Student: The target is a DUF1905 domain-containing protein from the Parcubacteria group: MKVKNLSFKAKVWLWPGESASWHFTSVPKEESVKLREKYKGLHRGWNSIKVQAKVGKTVWETSIFFDSKSAQYMLPLKASVRKAEGIFHGDPIQVKLKIL

The starting antibody Fv, with heavy (HC) and light (LC) chains each numbered sequentially, is: VH: QVQLQESGPGLVKPSQTLSLTCSFSGFSLSEPFVFIGWIRQPSGKGLEWLAYIASEDDTVYNPSLKSRLTISKDTSKNQVSLKITSVTAADTAVYFCARYLLGFVEYWGQGTLVTVSS VL: DIQMTQSTSSLSASVGDRVTITCRASQRGYNSVAWYQQKPGKAVKLLIYYNSDLASGVPSRFSGSGSGTDYTLTISSLQQEDFATYFCQQFHNDVLTFGQGTKLEIK

Tutor: All structures and binding effects here are predicted by computation, not measured in a laboratory.

Student: The first trial puts alanine in place of HC Phe35, which rests against target Gly45 and Trp46. What happens?

Tutor: The replacement is predicted to weaken binding. Alanine still reaches Trp46 but loses Gly45, so the ring probably covers this target loop in a way a methyl group cannot.

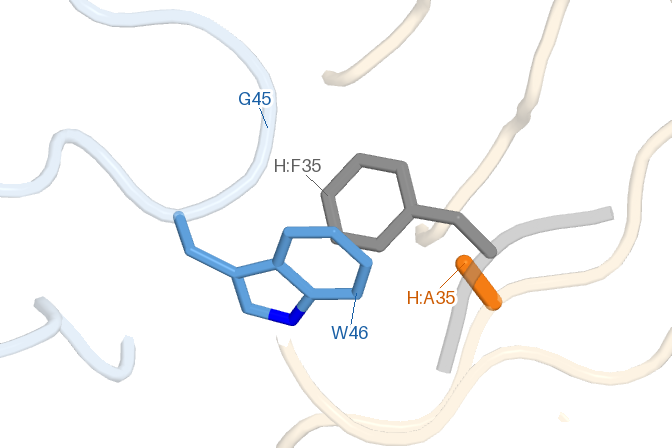
Alanine in place of HC Phe35 near target Gly45 and Trp46, with the old side chain gray, the new one orange and target residues blue. These views use one predicted model apiece and draw its polar contacts as dashes; the description keeps to bonds found in a majority of the models.

Student: What about alanine in place of HC Pro32 together with isoleucine in place of HC Leu102? The proline touches target Trp15, and the leucine meets target Trp22, Phe24 and Phe65.

Tutor: Predicted binding is much weaker. Neither new residue can be placed reliably, so contacts offer no explanation, and neither replacement can be blamed alone.

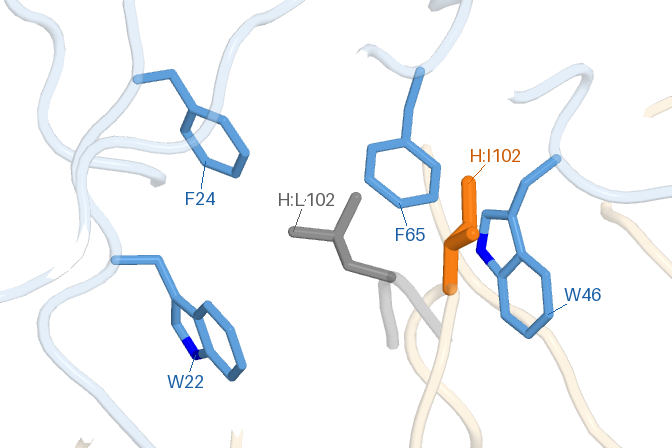
Isoleucine in place of HC Leu102, overlaid on the parent's pose beside target Trp22, Phe24, Trp46 and Phe65.

Student: LC His92 lies against target Lys50. How does alanine fare in its place?

Tutor: It outperforms histidine in silico, and this variant becomes the parent sequence. Alanine makes no lasting contact with the target, so the gain has no obvious source. Perhaps histidine sits awkwardly beside the lysine.

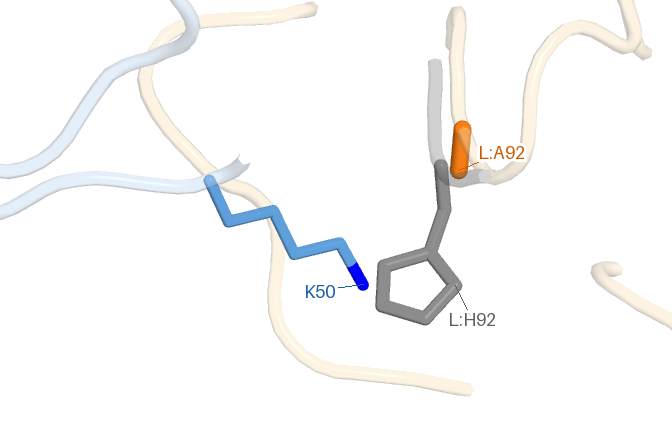
Alanine in place of LC His92, with target Lys50.

Student: Next come phenylalanine in place of LC Tyr30 and glutamine in place of LC Phe91. The tyrosine touches target Lys50, Glu61, Thr62 and Leu100, while LC Phe91 touches target Trp46, Ser48 and Phe65.

Tutor: The pair is computed to be strongly unfavorable. LC Phe30 keeps only Lys50. The glutamine retains Trp46 and hydrogen-bonds to the backbone of target Arg44, but loses Ser48 and Phe65. Both positions give up packing, and this trial cannot separate their effects.

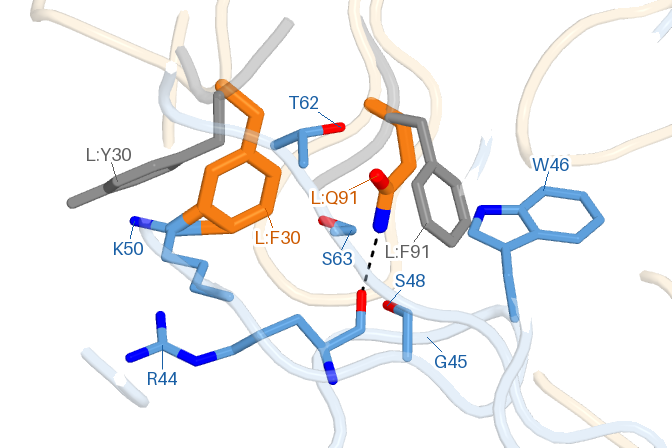
Phenylalanine in place of LC Tyr30 and glutamine in place of LC Phe91, near target Arg44, Trp46, Ser48, Lys50 and Thr62.

Student: With LC Ala92 now present, what does alanine in place of HC Phe35 do? The ring still contacts target Gly45 and Trp46.

Tutor: It underperforms the parent sequence by a wide margin in silico. Again only the Trp46 contact survives, and again LC Asn31 loses its hydrogen bond to target Lys78. The ring may help seat the whole antibody.

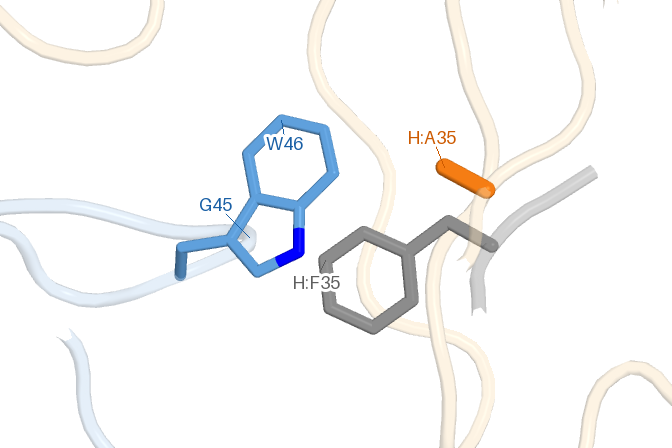
Alanine in place of HC Phe35, beside target Gly45 and Trp46.

Student: HC Asp58 only grazes target Gly45. What about glutamine in its place?

Tutor: Predicted binding is weaker, even though glutamine hydrogen-bonds to the Gly45 backbone. Elsewhere, LC Tyr30 loses target Thr62 and LC Asn31 loses target Lys78, which may outweigh the new bond.

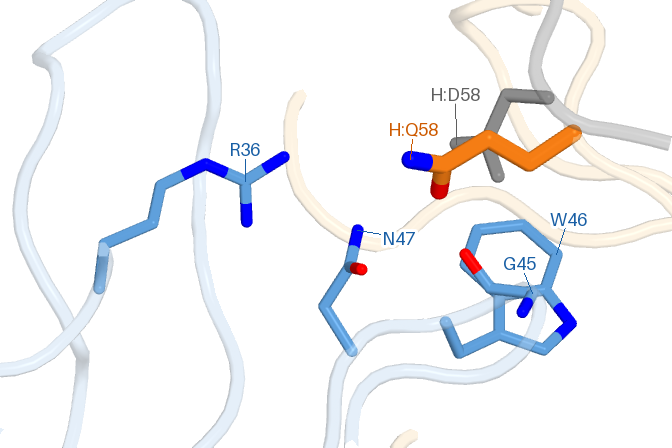
Glutamine in place of HC Asp58, with target Arg36, Gly45, Trp46 and Asn47.

Student: And glutamine in place of LC Phe91 on its own, where the ring meets target Trp46, Ser48 and Phe65?

Tutor: That is predicted to weaken binding greatly. Glutamine merely brushes Ser48 and engages neither aromatic residue. This replacement is therefore costly even with LC Tyr30 intact, probably because a polar amide is a poor match for that hydrophobic patch.

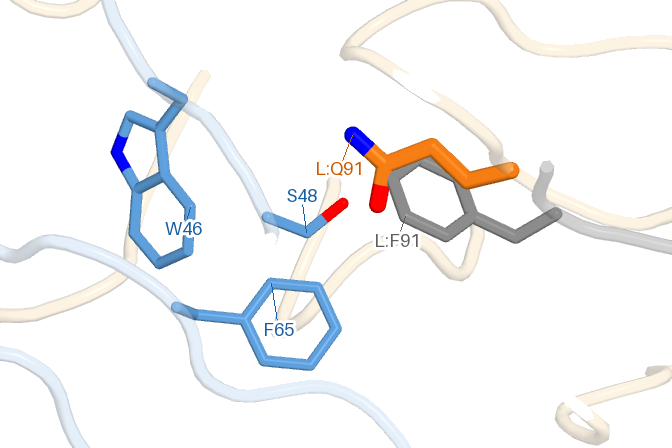
Glutamine in place of LC Phe91, with target Trp46, Ser48 and Phe65.

Student: HC Leu102 currently touches target Trp22 and Phe65. What does proline do in its place?

Tutor: Proline is computed to be favorable and joins LC Ala92 in the parent sequence. It keeps both contacts and adds target Trp46. Its compact ring may fit well among the aromatics, and its restricted backbone may steady the binder's loop.

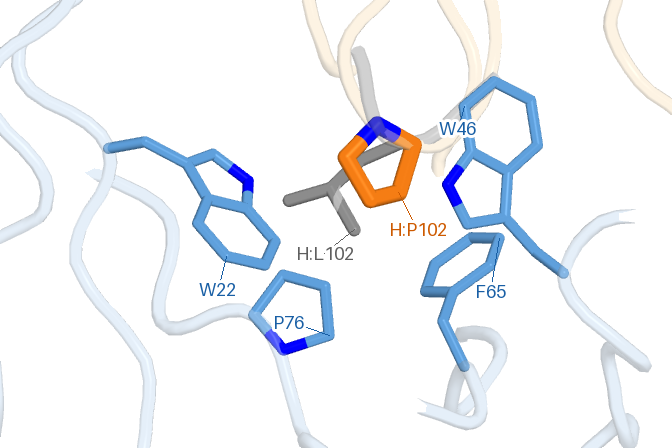
Proline in place of HC Leu102, among target Trp22, Trp46, Phe65 and Pro76.

Student: What follows from glycine in place of HC Phe104, which leans on target Ala20 and Trp22?

Tutor: Predicted binding is far weaker. Glycine hardly reaches Trp22, and HC Pro102 loses that residue too. Removing the ring likely leaves the tryptophan less covered and makes the loop floppier.

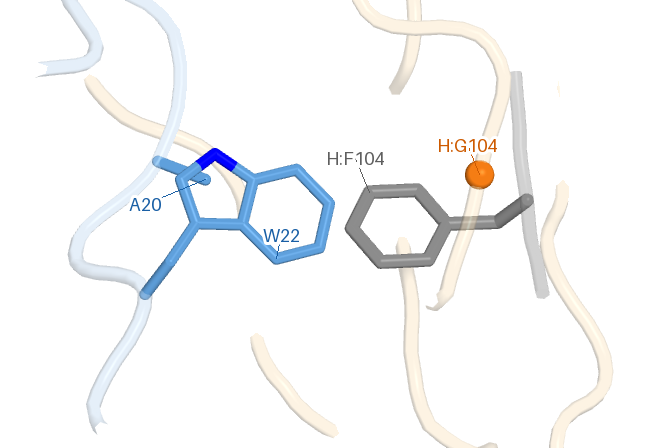
Glycine in place of HC Phe104, with target Ala20 and Trp22.

Student: LC Asp94 touches target Arg44 and hydrogen-bonds to both the side chain and backbone of target Ser48. How does asparagine do in its place?

Tutor: It underperforms in silico. Its hydrogen bonds go instead to the backbone of target Arg44, Trp46 and Asn47, while LC Tyr30 leaves target Glu61, Thr62 and Leu100. The aspartate's hold on Ser48 may keep the light chain better positioned.

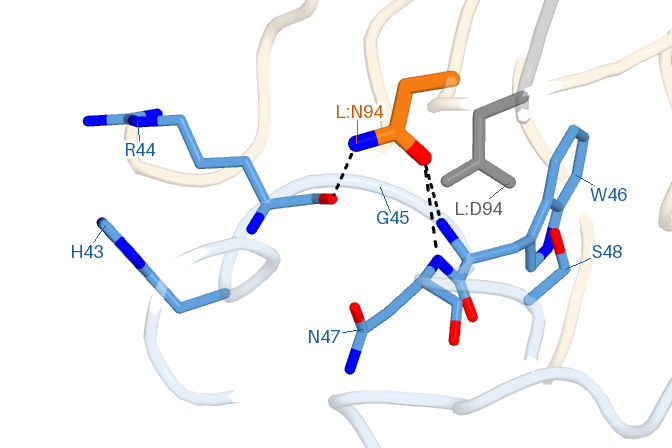
Asparagine in place of LC Asp94, along the target loop from His43 to Ser48.

Student: Consider serine in place of LC Asp53, which sits against target Lys78 and Ala79 and hydrogen-bonds to the Ala79 backbone.

Tutor: This is computed to be highly unfavorable. Serine makes only glancing contact with both and loses the bond. It is probably too short, and it lacks the negative charge that would suit a site beside a lysine at the start of a helix.

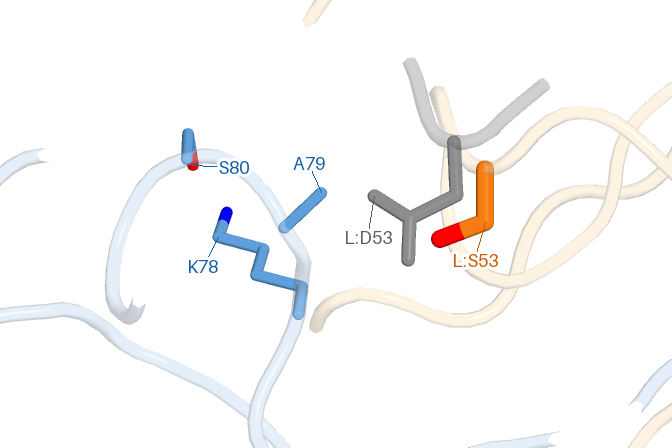
Serine in place of LC Asp53, with target Lys78, Ala79 and Ser80.

Student: Another trial combines glutamine in place of HC Val60 with isoleucine in place of HC Phe104. The valine contacts target Arg44, and the phenylalanine contacts target Ala20 and Trp22.

Tutor: Together they are predicted to weaken binding. Glutamine trades Arg44 for packing and a backbone hydrogen bond at target Gly45, while isoleucine keeps only Trp22. HC Phe33 and HC Pro102 both lose Trp22, which may matter, but either replacement could be responsible.

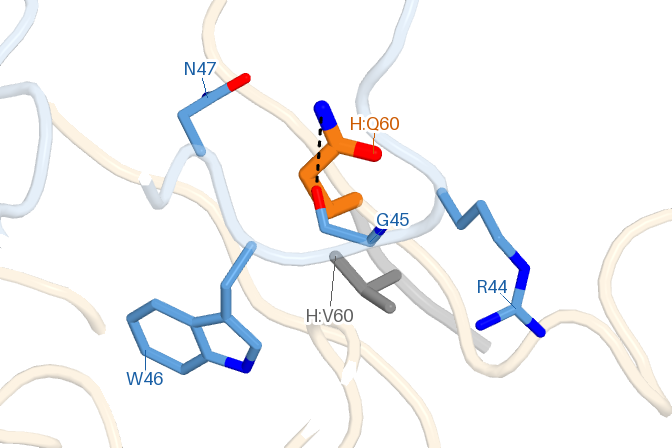
Glutamine in place of HC Val60, near target Arg44, Gly45, Trp46 and Asn47.

Student: HC Glu106 lies along target Gly17, Glu18 and Ser19, hydrogen-bonding to the target backbone from Glu18 to Ala20. What about aspartate in its place?

Tutor: Predicted binding is essentially unchanged, so the parent sequence stays. The shorter residue keeps just a hydrogen bond from its own backbone to Ser19. The lost bonds apparently add little, perhaps because water can satisfy that loop equally well.

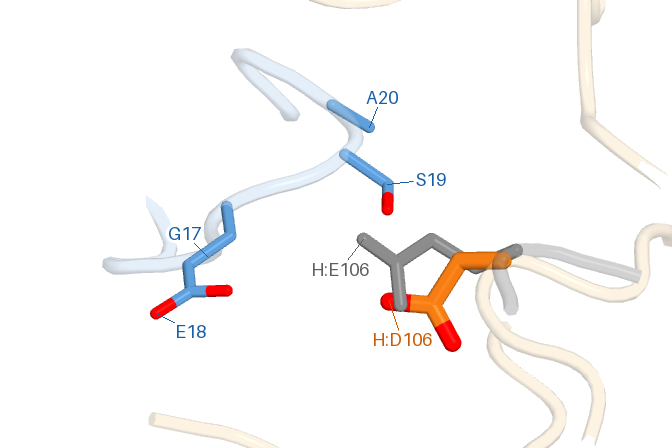
Aspartate in place of HC Glu106, with target Gly17, Glu18, Ser19 and Ala20.

Student: HC Gly103 scarcely contacts target Trp46 and Phe65. What happens with tryptophan in its place?

Tutor: It underperforms severely in silico. Tryptophan reaches target Phe24, Phe65 and Pro76, but the antibody shifts on the target, and HC contacts with target Glu18, Ala20 and Trp22 are lost. There is probably no room for such bulk in the parent's arrangement.

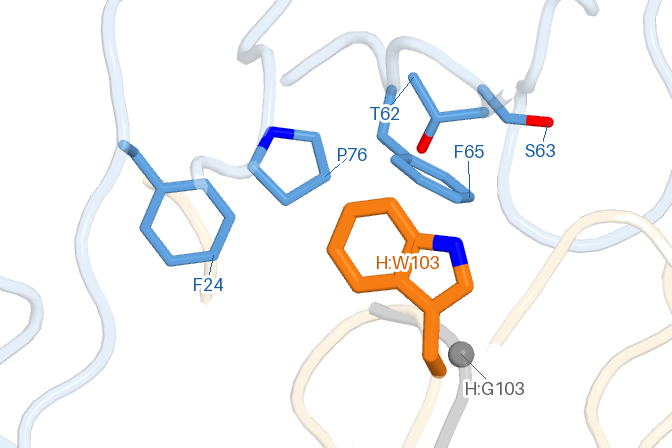
Tryptophan in place of HC Gly103, near target Phe24, Thr62, Ser63, Phe65 and Pro76.

Student: What about leucine in place of HC Phe33 with aspartate in place of HC Glu106? The phenylalanine touches target Trp15, Trp22, Phe24, Asp67 and Met74, and its backbone bonds to target Trp46. The glutamate runs along target Gly17 to Ala20.

Tutor: The combination is predicted to strengthen binding and is carried forward. Leucine contacts target Phe24, Phe65, Asp67 and Met74, with its backbone bonding to both Trp46 and Asp67. The aspartate touches Trp22, and the backbones of HC Leu29 and HC Glu31 gain hydrogen bonds to target Lys69. Since the aspartate alone is neutral, leucine is the likelier cause, perhaps by letting its loop settle closer, though the two may cooperate.

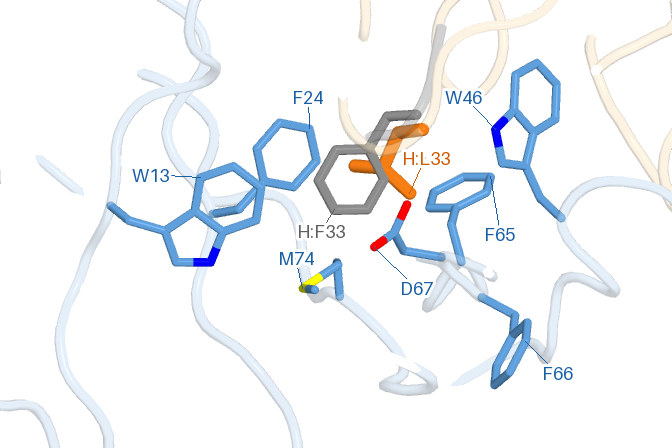
Leucine in place of HC Phe33, among target Phe24, Trp46, Phe65, Asp67 and Met74.

Student: Which design is best overall?

Tutor: The one carrying HC Leu33, HC Pro102, HC Asp106 and LC Ala92. Its predicted binding is much stronger than the starting design's, and its interface is modelled with confidence. Its sequence is: VH: QVQLQESGPGLVKPSQTLSLTCSFSGFSLSEPLVFIGWIRQPSGKGLEWLAYIASEDDTVYNPSLKSRLTISKDTSKNQVSLKITSVTAADTAVYFCARYLPGFVDYWGQGTLVTVSS VL: DIQMTQSTSSLSASVGDRVTITCRASQRGYNSVAWYQQKPGKAVKLLIYYNSDLASGVPSRFSGSGSGTDYTLTISSLQQEDFATYFCQQFANDVLTFGQGTKLEIK

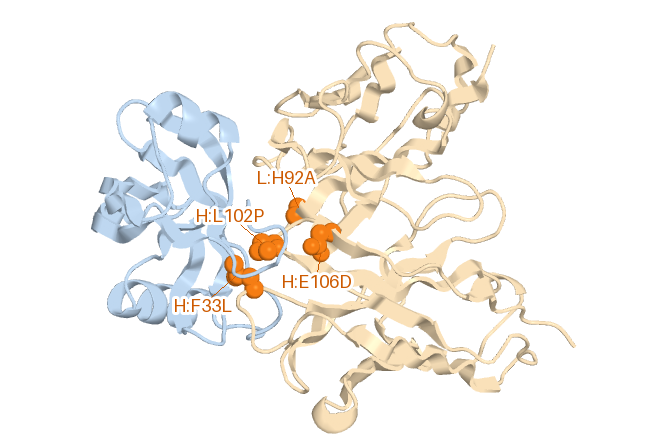
The whole final complex, with the target pale blue, the binder pale orange and side chains that differ from the start as orange spheres.

Student: So what does this target want from a binder?

Tutor: The predictions favor closely fitted hydrophobic cover for target Trp22, Phe24, Trp46 and Phe65. That means aromatic rings at HC 35, HC 104 and LC 91, proline at HC 102, and leucine at HC 33, at least alongside HC Asp106. Around that core, they favor aspartates at LC 53 and LC 94, hydrogen-bonding to target Ala79 and Ser48 respectively. Alanine is preferred to histidine at LC 92, while HC 106 tolerates either acidic residue.

They disfavor stripping away those three rings, putting a bulky residue at HC 103, or swapping the aspartates at HC 58, LC 53 and LC 94 for the neutral polar residues tried. A new hydrogen bond or extra local contact does not ensure stronger predicted binding when packing is lost elsewhere.